# Side-chain changes in a nanobody against a Brevibacillus DUF1934 protein

Target, a DUF1934 domain-containing protein from Brevibacillus: MQNVTIQLVITHTADRQTERTELRYPGRAANRENGWYFSYTEQVEGIGEVGTILKIALSEVTLLRQGKLQMKQVFAKGKSSECHYVSPHGRFRMETYTRMLRIEREEERPAAIRTQYQLWLDGQYLGEYELDVRIDWE

Starting nanobody, numbered sequentially rather than by an antibody scheme: EVQLVESGGGLVQAGGSLRLSCAASGSTFSFLGMGWYRQAPGKQRVVVASILLSGSTYYSNSVKGRFTISRDNAKNTVYLQMNSLKPEDTAVYYCWLLKPALTFYWGQGTQVTVSS

The predicted pose of the binder on its target:
């Protein structure tokens, strides 16, 4: 496993308003048969530490939270995915539709991801999102 | 720490009205939306209403036209005005808040009981 720094920028646009969130985590990277796996610990306000795995395959990205928050979000261009978002306070059904996914690689290793997607919560449309991930190797 | 406190529940006769409030405290500068779920005895939680950062609203078909969600951004408070209440509206009503990193927070709930 190699040490990396994972920088995430989440941009949400609904109607006329845009909200941007920047996060930075130390993490570990492992290459496996079906893609690169990145593990890090999120500090989630009100909940505490949440173990997170970012899997980067050839044309698909999976974001998996485990523990006190549970969710599995799959990004693949032109495809929908559905999961249950589970927290200590309750659960709901979450749907993600991926409009765009770009994976940039340097020396056969993932360096950056950009995905644009739509999100629904129990059938309610929440707006347009962009997730930008940068992987700093070493 | 994000905390949500609901109030305004109680016992009311059918046809009556209640106004629920949900005050958010803590780090709430960045949020995508707030809303209400309800859970009747022996049933799963179901969506009642939501209001997004943009001001866009959603209502479930069972409450549309009778319930109104509104927001006071200065107080970080969302309201649910419930009119023409029916016995099937009896439930625990939970406020929720969504932050941009897909972190949902729920309150402890407030009981609404509608008698015939």
């Amino acid at each position: 496993m190699q040490n990396v720094t994972i920088q995430l920028v989440i941009t949400h646009t609904a109607d006329r308003q845009t909200e941007r969130t920047e996060l930075r985590y130390p993490g570990r990277a492992a290459n496996r048969e079906n893609g690169w796996y990145f593990s890090y610990t999120e500090q989630v306000e009100g909940i505490g530490e949440v173990g997170t795995i970012l899997k980067i395959a050839l044309s698909e990205v999976t974001l998996l939270r485990q523990g006190k928050l549970q969710m599995k979000q799959v990004f693949a261009k032109g495809k929908s995915s559905e999961c249950h978002y589970v927290s200590p306070h309750g659960r709901f059904r979450m749907e993600t539709y991926t409009r765009m996914l770009r994976i940039e690689r340097e020396e056969e290793r993932p360096a950056a991801i950009r995905t644009q997607y739509q999100l629904w919560l129990d059938g309610q449309y929440l707006g347009e999102y962009e997730l930008d991930v940068r992987i700093d190797w070493e | 720490e994000v905390q949500l406190v609901e109030s305004g529940g109680g016992l009311v006769q059918a046809g009556g009205s209640l106004r629920l409030s949900c005050a958010a405290s803590g780090s709430t500068f960045s949020f995508l939306g707030m809303g209400w779920y309800r859970q009747a005895p022996g049933k799963q939680r179901v969506v009642v209403a939501s209001i997004l950062l943009s001001g866009s609203t959603y209502y479930s078909n069972s409450v549309k036209g009778r319930f109104t969600i509104s927001r006071d951004n200065a107080k970080n408070t969302v309201y649910l005005q419930m009119n023409s209440l029916k016995p099937e509206d009896t439930a625990v009503y939970y406020c929720w808040l969504l932050k941009p990193a897909l972190t949902f927070y729920w309150g402890q709930g407030t009981q609404v009981t509608v008698s015939s």

All structures and effects on binding described here are computed, not measured.

## Trial 1: P to S at position 100 and T to S at position 103

Following these two CDR3 changes, the binder is predicted to bind more weakly than the template, the best design so far and here the starting one. In the template, P100 rests on target T21 and T103 on target V44. The double serine cannot be placed reliably, so its contacts are unknown, and the template stays.

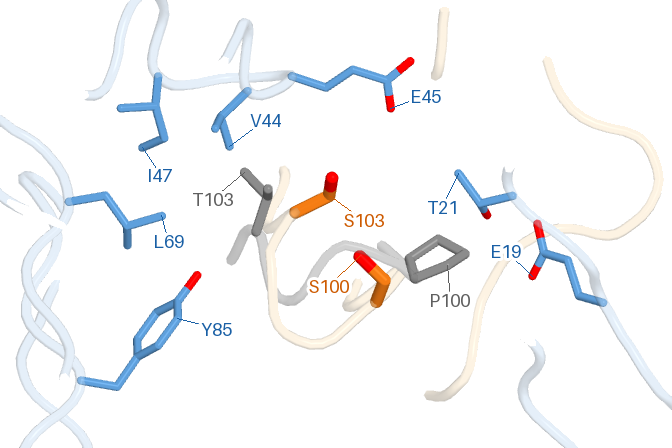
P to S at position 100 and T to S at position 103 near target T21 and V44, with old side chains gray, new ones orange and target residues blue. These views use one predicted model apiece and draw its polar contacts as dashes; only those that persist from model to model count as bonds in the text.

## Trial 2: T to S at position 103

Should this change be adopted alone, the target is expected to be held more tightly. Without threonine's methyl group, S103 only grazes target V44 and Y85, and binder V2 loses its packing on target E45. These contacts do not explain the gain, but the result points to the proline replacement as the problem in trial 1. S103 enters the template.

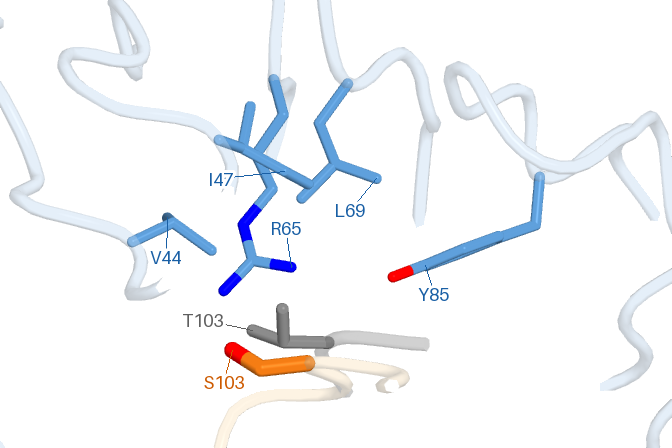
T to S at position 103, with target V44, L69 and Y85.

## Trial 3: S to I at position 54 and S to E at position 103

Following these changes, the target is predicted to be bound far worse than by the template. S54 in CDR2 lies against target A14, and the variant has no dependable pose. Isoleucine may crowd that spot, or glutamate may put a charge beside nonpolar target V44. The effects cannot be separated, and neither change is kept.

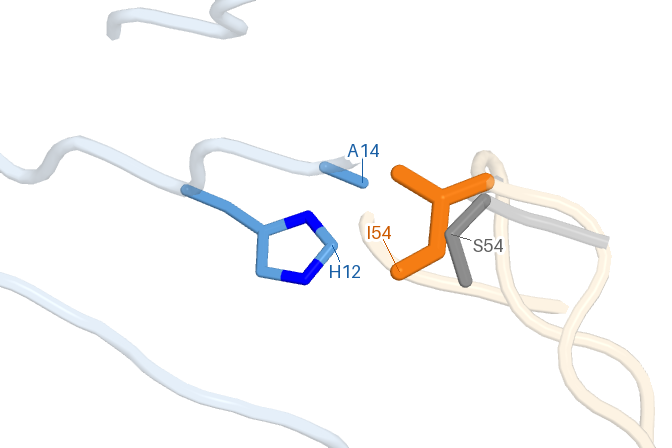
S to I at position 54 near target H12 and A14, with the variant laid onto the earlier pose.

## Trial 4: S to T at position 27 and L to I at position 52

This pair against the template gives weaker predicted binding. In CDR1, S27 brushes target E45, whereas T27 makes no lasting contact. In CDR2, L52 packs against target L126, but I52, branched closer to the backbone, only skims target Q124 and L126. The salt bridge from binder K99 to target E45 also disappears. Either change could be responsible, and both are dropped.

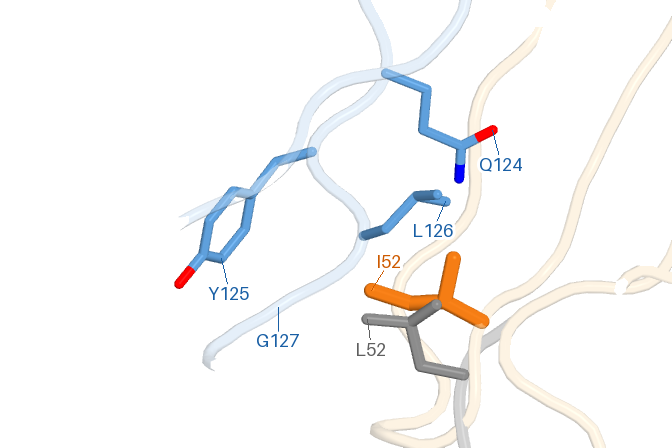
L to I at position 52, with target Q124, Y125 and L126.

## Trial 5: L to V at position 52 and Y to I at position 58

Together these CDR2 changes make predicted binding weaker. V52 still meets target L126 and adds Q124, while I58 keeps tyrosine's contact with target Q124 but not G123. In the framework, binder Y37 loses its packing on target F92 and its hydrogen bond to target D122, and binder R45 loses its bond to the backbone of target H89. The smaller side chains may shift how the binder sits. The template stays.

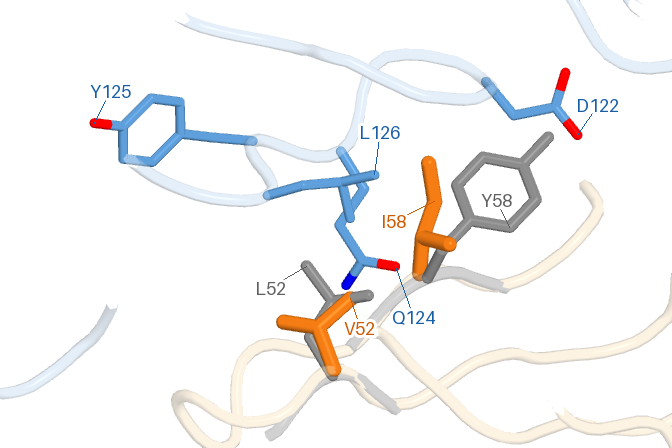
L to V at position 52 and Y to I at position 58 near target Q124 and L126, with the old binder laid onto the new pose.

## Trial 6: P to H at position 100

This change in the binder, compared with the template, produces much looser predicted binding. Proline's contact with target T21 gives way to an uncertain pose. Proline is compact and restricts the backbone, so histidine may both crowd the site and relax the shape of CDR3. P100 stays.

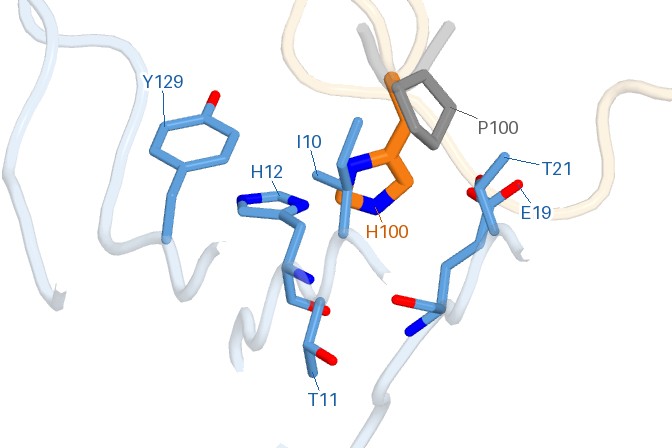
P to H at position 100, with target H12, E19 and T21.

## Trial 7: P to V at position 100

Following this change, the binder is expected to bind far more weakly. Valine is nonpolar and close to proline in size, yet no reliable arrangement against target T21 emerges. This suggests that proline's ring matters more than its bulk or greasiness, and it is retained.

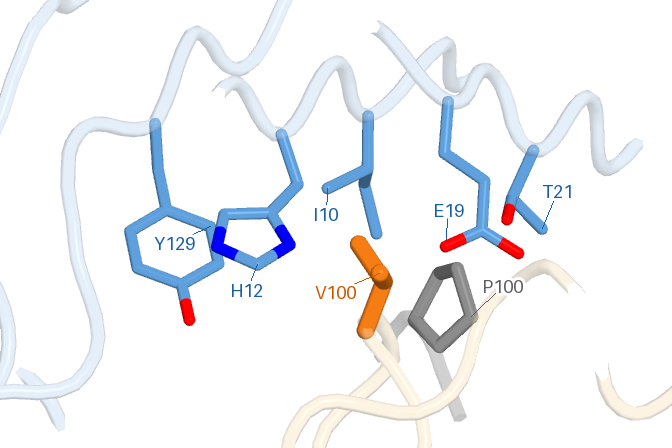
P to V at position 100, with target I10, T21 and Y129.

## Trial 8: L to I at position 32 and L to T at position 52

Should both changes be adopted, the target is predicted to be held more weakly. L32 in CDR1 sits on the rings of target H12 and Y129, and L52 on target L126. The variant's placement is unresolved. Threonine offers less nonpolar surface to L126, a possible cause, but this trial tests neither change alone. Both are set aside.

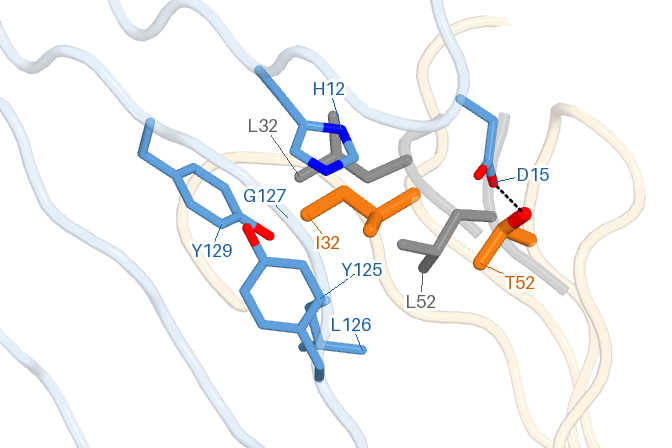
L to I at position 32 and L to T at position 52, with target H12, L126 and Y129.

## Trial 9: Y to L at position 58

Following this change, the target is expected to be bound far worse than by the template. Y58 lies against target G123 and Q124, while the leucine variant cannot be positioned with confidence. A flat ring may cover this stretch better than a branched side chain, which would also fit trial 5. Y58 remains.

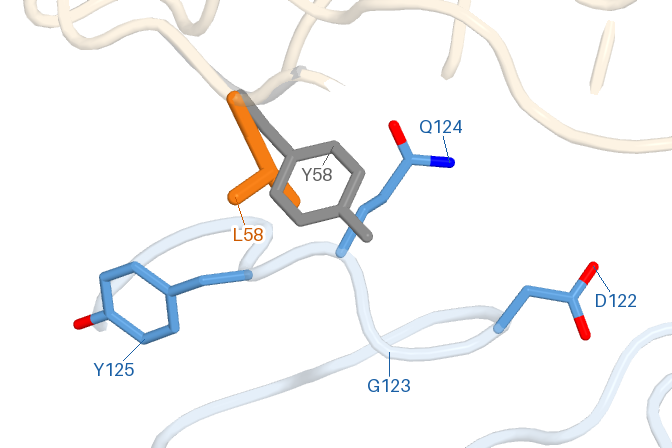
Y to L at position 58 near target G123 and Q124, with the variant laid onto the earlier pose.

## Trial 10: Y to F at position 58

Phenylalanine against the template's tyrosine gives roughly equivalent predicted binding. F58 still packs against target Q124, although the contact with target G123 goes. Set beside the leucine result, this suggests that the aromatic ring matters and the hydroxyl adds little. With no clear gain, the template keeps Y58.

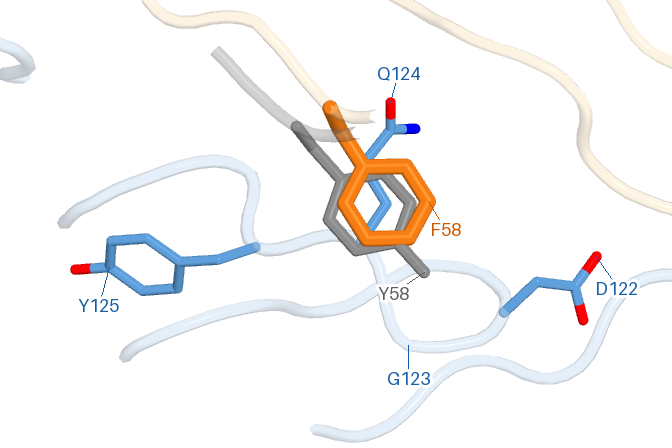
Y to F at position 58, with target G123 and Q124.

## Trial 11: K to R at position 99

This CDR3 change makes predicted binding much weaker. K99 forms a salt bridge with target E45, and although arginine keeps the positive charge, the variant finds no convincing pose. Its longer reach and broad, flat tip may not fit where lysine does. K99 stays.

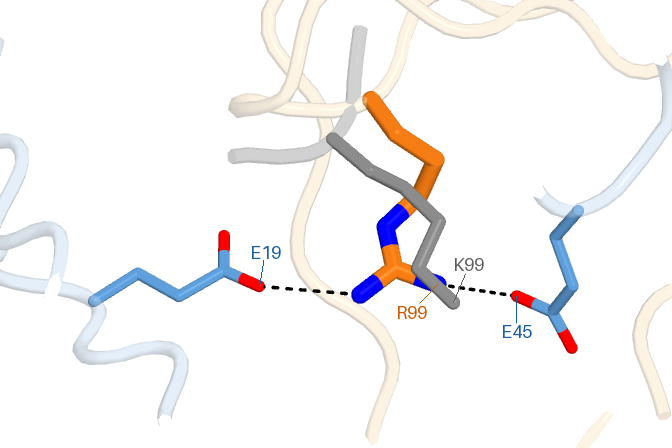
K to R at position 99, with target E19 and E45.

## Trial 12: S to Y at position 30

This CDR1 change, compared with the template, produces about equivalent predicted binding. S30 lightly touches target E19 and T21, and the larger Y30 packs against E19. However, binder L53 loses its own contact with E19, and the backbone of binder A101 loses its hydrogen bond to target R65. Gains and losses may cancel, and S30 is kept.

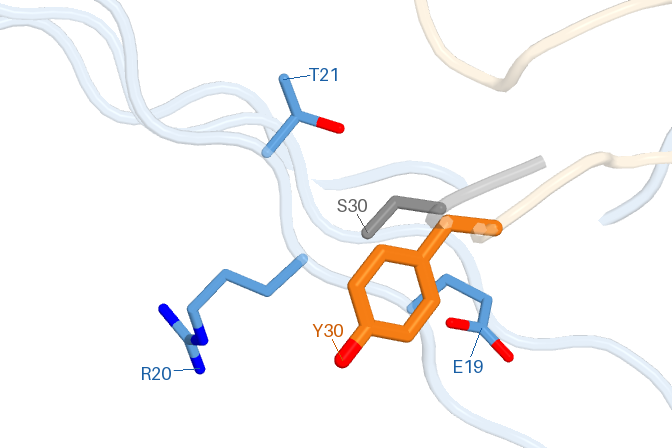
S to Y at position 30, with target E19 and T21.

## Trial 13: L to T at position 52 and P to V at position 100

Following these changes, the binder is predicted to bind far more weakly. They replace the side chains resting on target L126 and T21, and the resulting pose is uncertain. V100 alone causes a large drop in trial 7, so little can be learned here about T52. The template is unchanged.

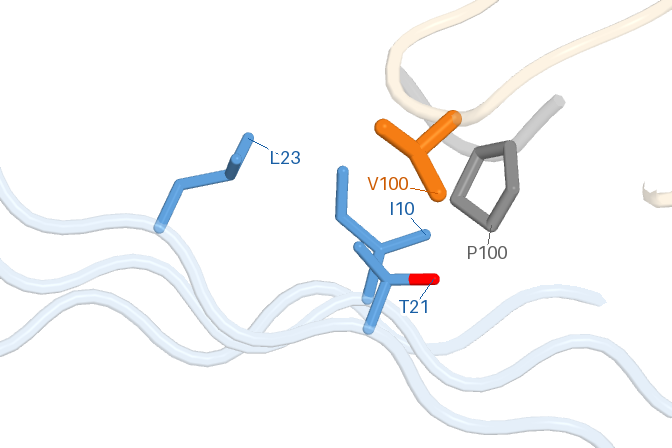
P to V at position 100, with target I10, T21 and L23.

## Trial 14: L to N at position 52

Should this change be adopted, the target is expected to be held more weakly. Leucine's packing on target L126 dwindles to faint contact between N52 and target Y125 and L126. A polar amide is probably a poor partner for that nonpolar side chain. The shorter-reaching isoleucine, valine and threonine also appear only in losing pairs, so leucine's shape may matter too. L52 stays.

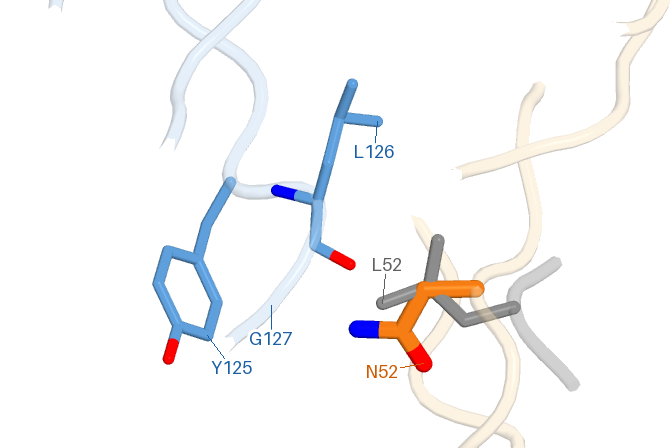
L to N at position 52, with target Y125 and L126.

## Trial 15: A to N at position 101

Following this CDR3 change, the target is predicted to be bound better than by the template. Both A101 and N101 hydrogen-bond to target R65 through the backbone, so no new contact accounts for the gain. Asparagine may suit the polar surroundings or the loop's turn. N101 joins the template.

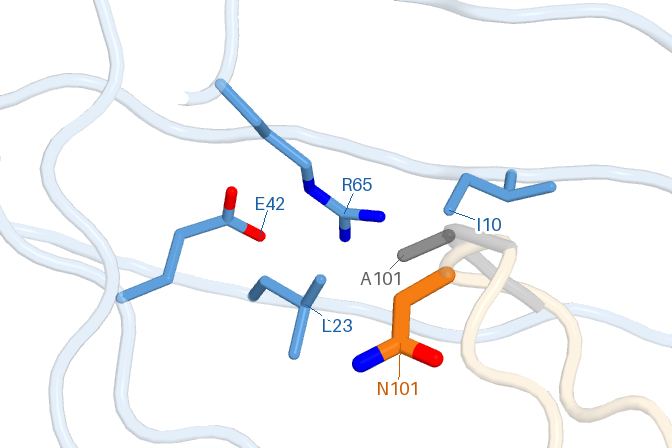
A to N at position 101, with target L23, E42 and R65.

## Trial 16: L to I at position 32 and S to V at position 103

This pair against the template gives stronger predicted binding. I32 keeps leucine's contacts with target H12 and Y129. Where S103 only grazes target V44, L69 and Y85, V103 packs against V44 and L69. Binder S54 gains packing and S56 a hydrogen bond with target D15, while binder V47 loses contact with target D122.

Valine has the shape of the original threonine without its hydroxyl, which may suit these nonpolar neighbors, though size alone cannot explain why serine also beats threonine. Neither change is tested alone, so they share the credit and both are carried forward.

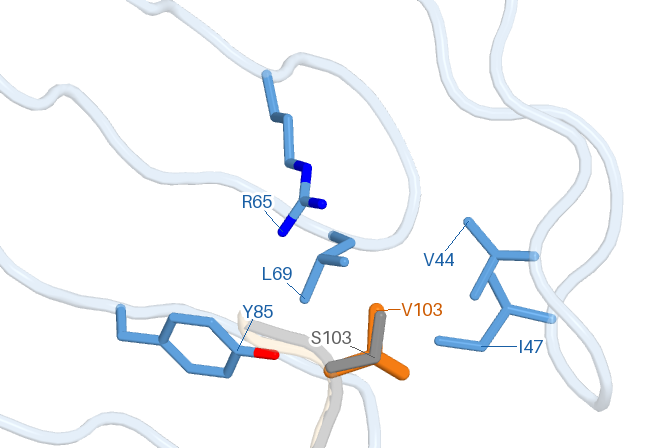
S to V at position 103, with target V44, L69 and Y85.

## Trial 17: P to H at position 100

On the updated template, this change again makes predicted binding much weaker. P100 now only brushes target I10, T21 and Y129, whereas H100 hydrogen-bonds to target H12 and packs against H12 and E19. The added contacts do not explain the drop, which supports the inference that proline serves mainly to shape the loop. P100 is retained.

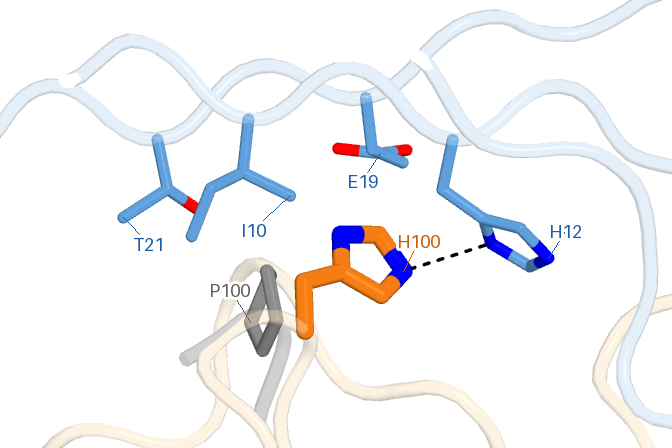
P to H at position 100, with target H12, E19 and T21.

## Trial 18: G to A at position 33 and S to G at position 54

These changes in the binder, compared with the template, produce tighter predicted binding. In CDR1, G33 has no persistent target contact, while A33 just reaches target L126. In CDR2, S54 packs against target A14, D15 and Q17, which G54 only skims. The backbones of binder G55 and S56 gain hydrogen bonds to target D15, and that of binder P100 gains one to target Y129, although binder L102 loses contact with target L119.

Glycine may let CDR2 turn its backbone toward D15, but alanine's contribution cannot be separated. Both changes are kept.

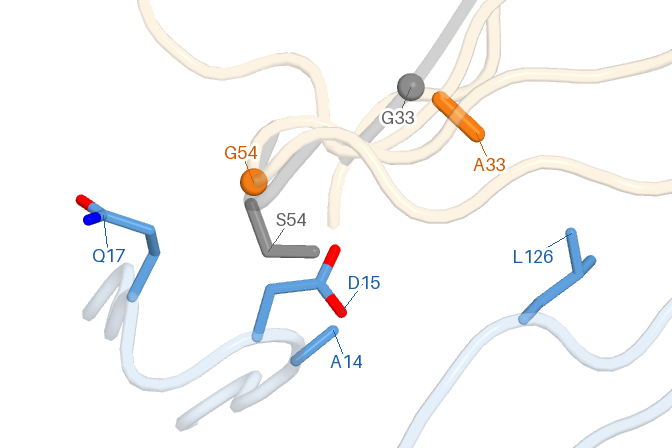
G to A at position 33 and S to G at position 54, with target A14, D15, Q17 and L126.

## The resulting design

The best design overall carries I32, A33, G54, N101 and V103. It is predicted to bind far better than the starting nanobody, and its interface is modelled with confidence.

Final sequence: EVQLVESGGGLVQAGGSLRLSCAASGSTFSFIAMGWYRQAPGKQRVVVASILLGGSTYYSNSVKGRFTISRDNAKNTVYLQMNSLKPEDTAVYYCWLLKPNLVFYWGQGTQVTVSS

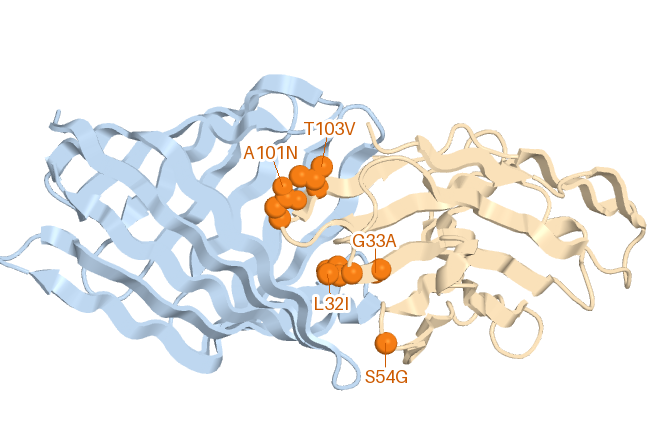
The whole final complex, with the target pale blue, the binder pale orange and side chains that differ from the start as orange spheres.

## What this target wants from a binder

The predictions favor a CDR3 that combines backbone hydrogen bonds with nonpolar packing. The backbone at binder positions 100, 101, 102 and 104 bonds to target Y129, R65 and Y85. Lysine at 99 pairs with target E45, proline is preferred at 100, and asparagine beats alanine at 101. Valine at 103 fits against target V44 and L69, flanked by binder L102 on target M71 and Y129 and binder F104 on target Y85 and L121.

In the other loops, the predictions favor an aliphatic side chain at 32 against target H12 and Y129, leucine at 52 against target L126, and an aromatic ring at 58 against target Q124. Alanine at 33 with glycine at 54 accompanies backbone bonding to target D15. The framework also takes part, with binder Y37 meeting target F92, D122 and Q124 and binder W106 meeting target H89 and F92, though neither position is varied.

The predictions argue against replacing the binder's P100, putting arginine at 99, placing asparagine at 52, giving up the ring at 58, or combining isoleucine at 54 with glutamate at 103. At this interface, they favor preserving loop shape and close fit over simply adding contacts.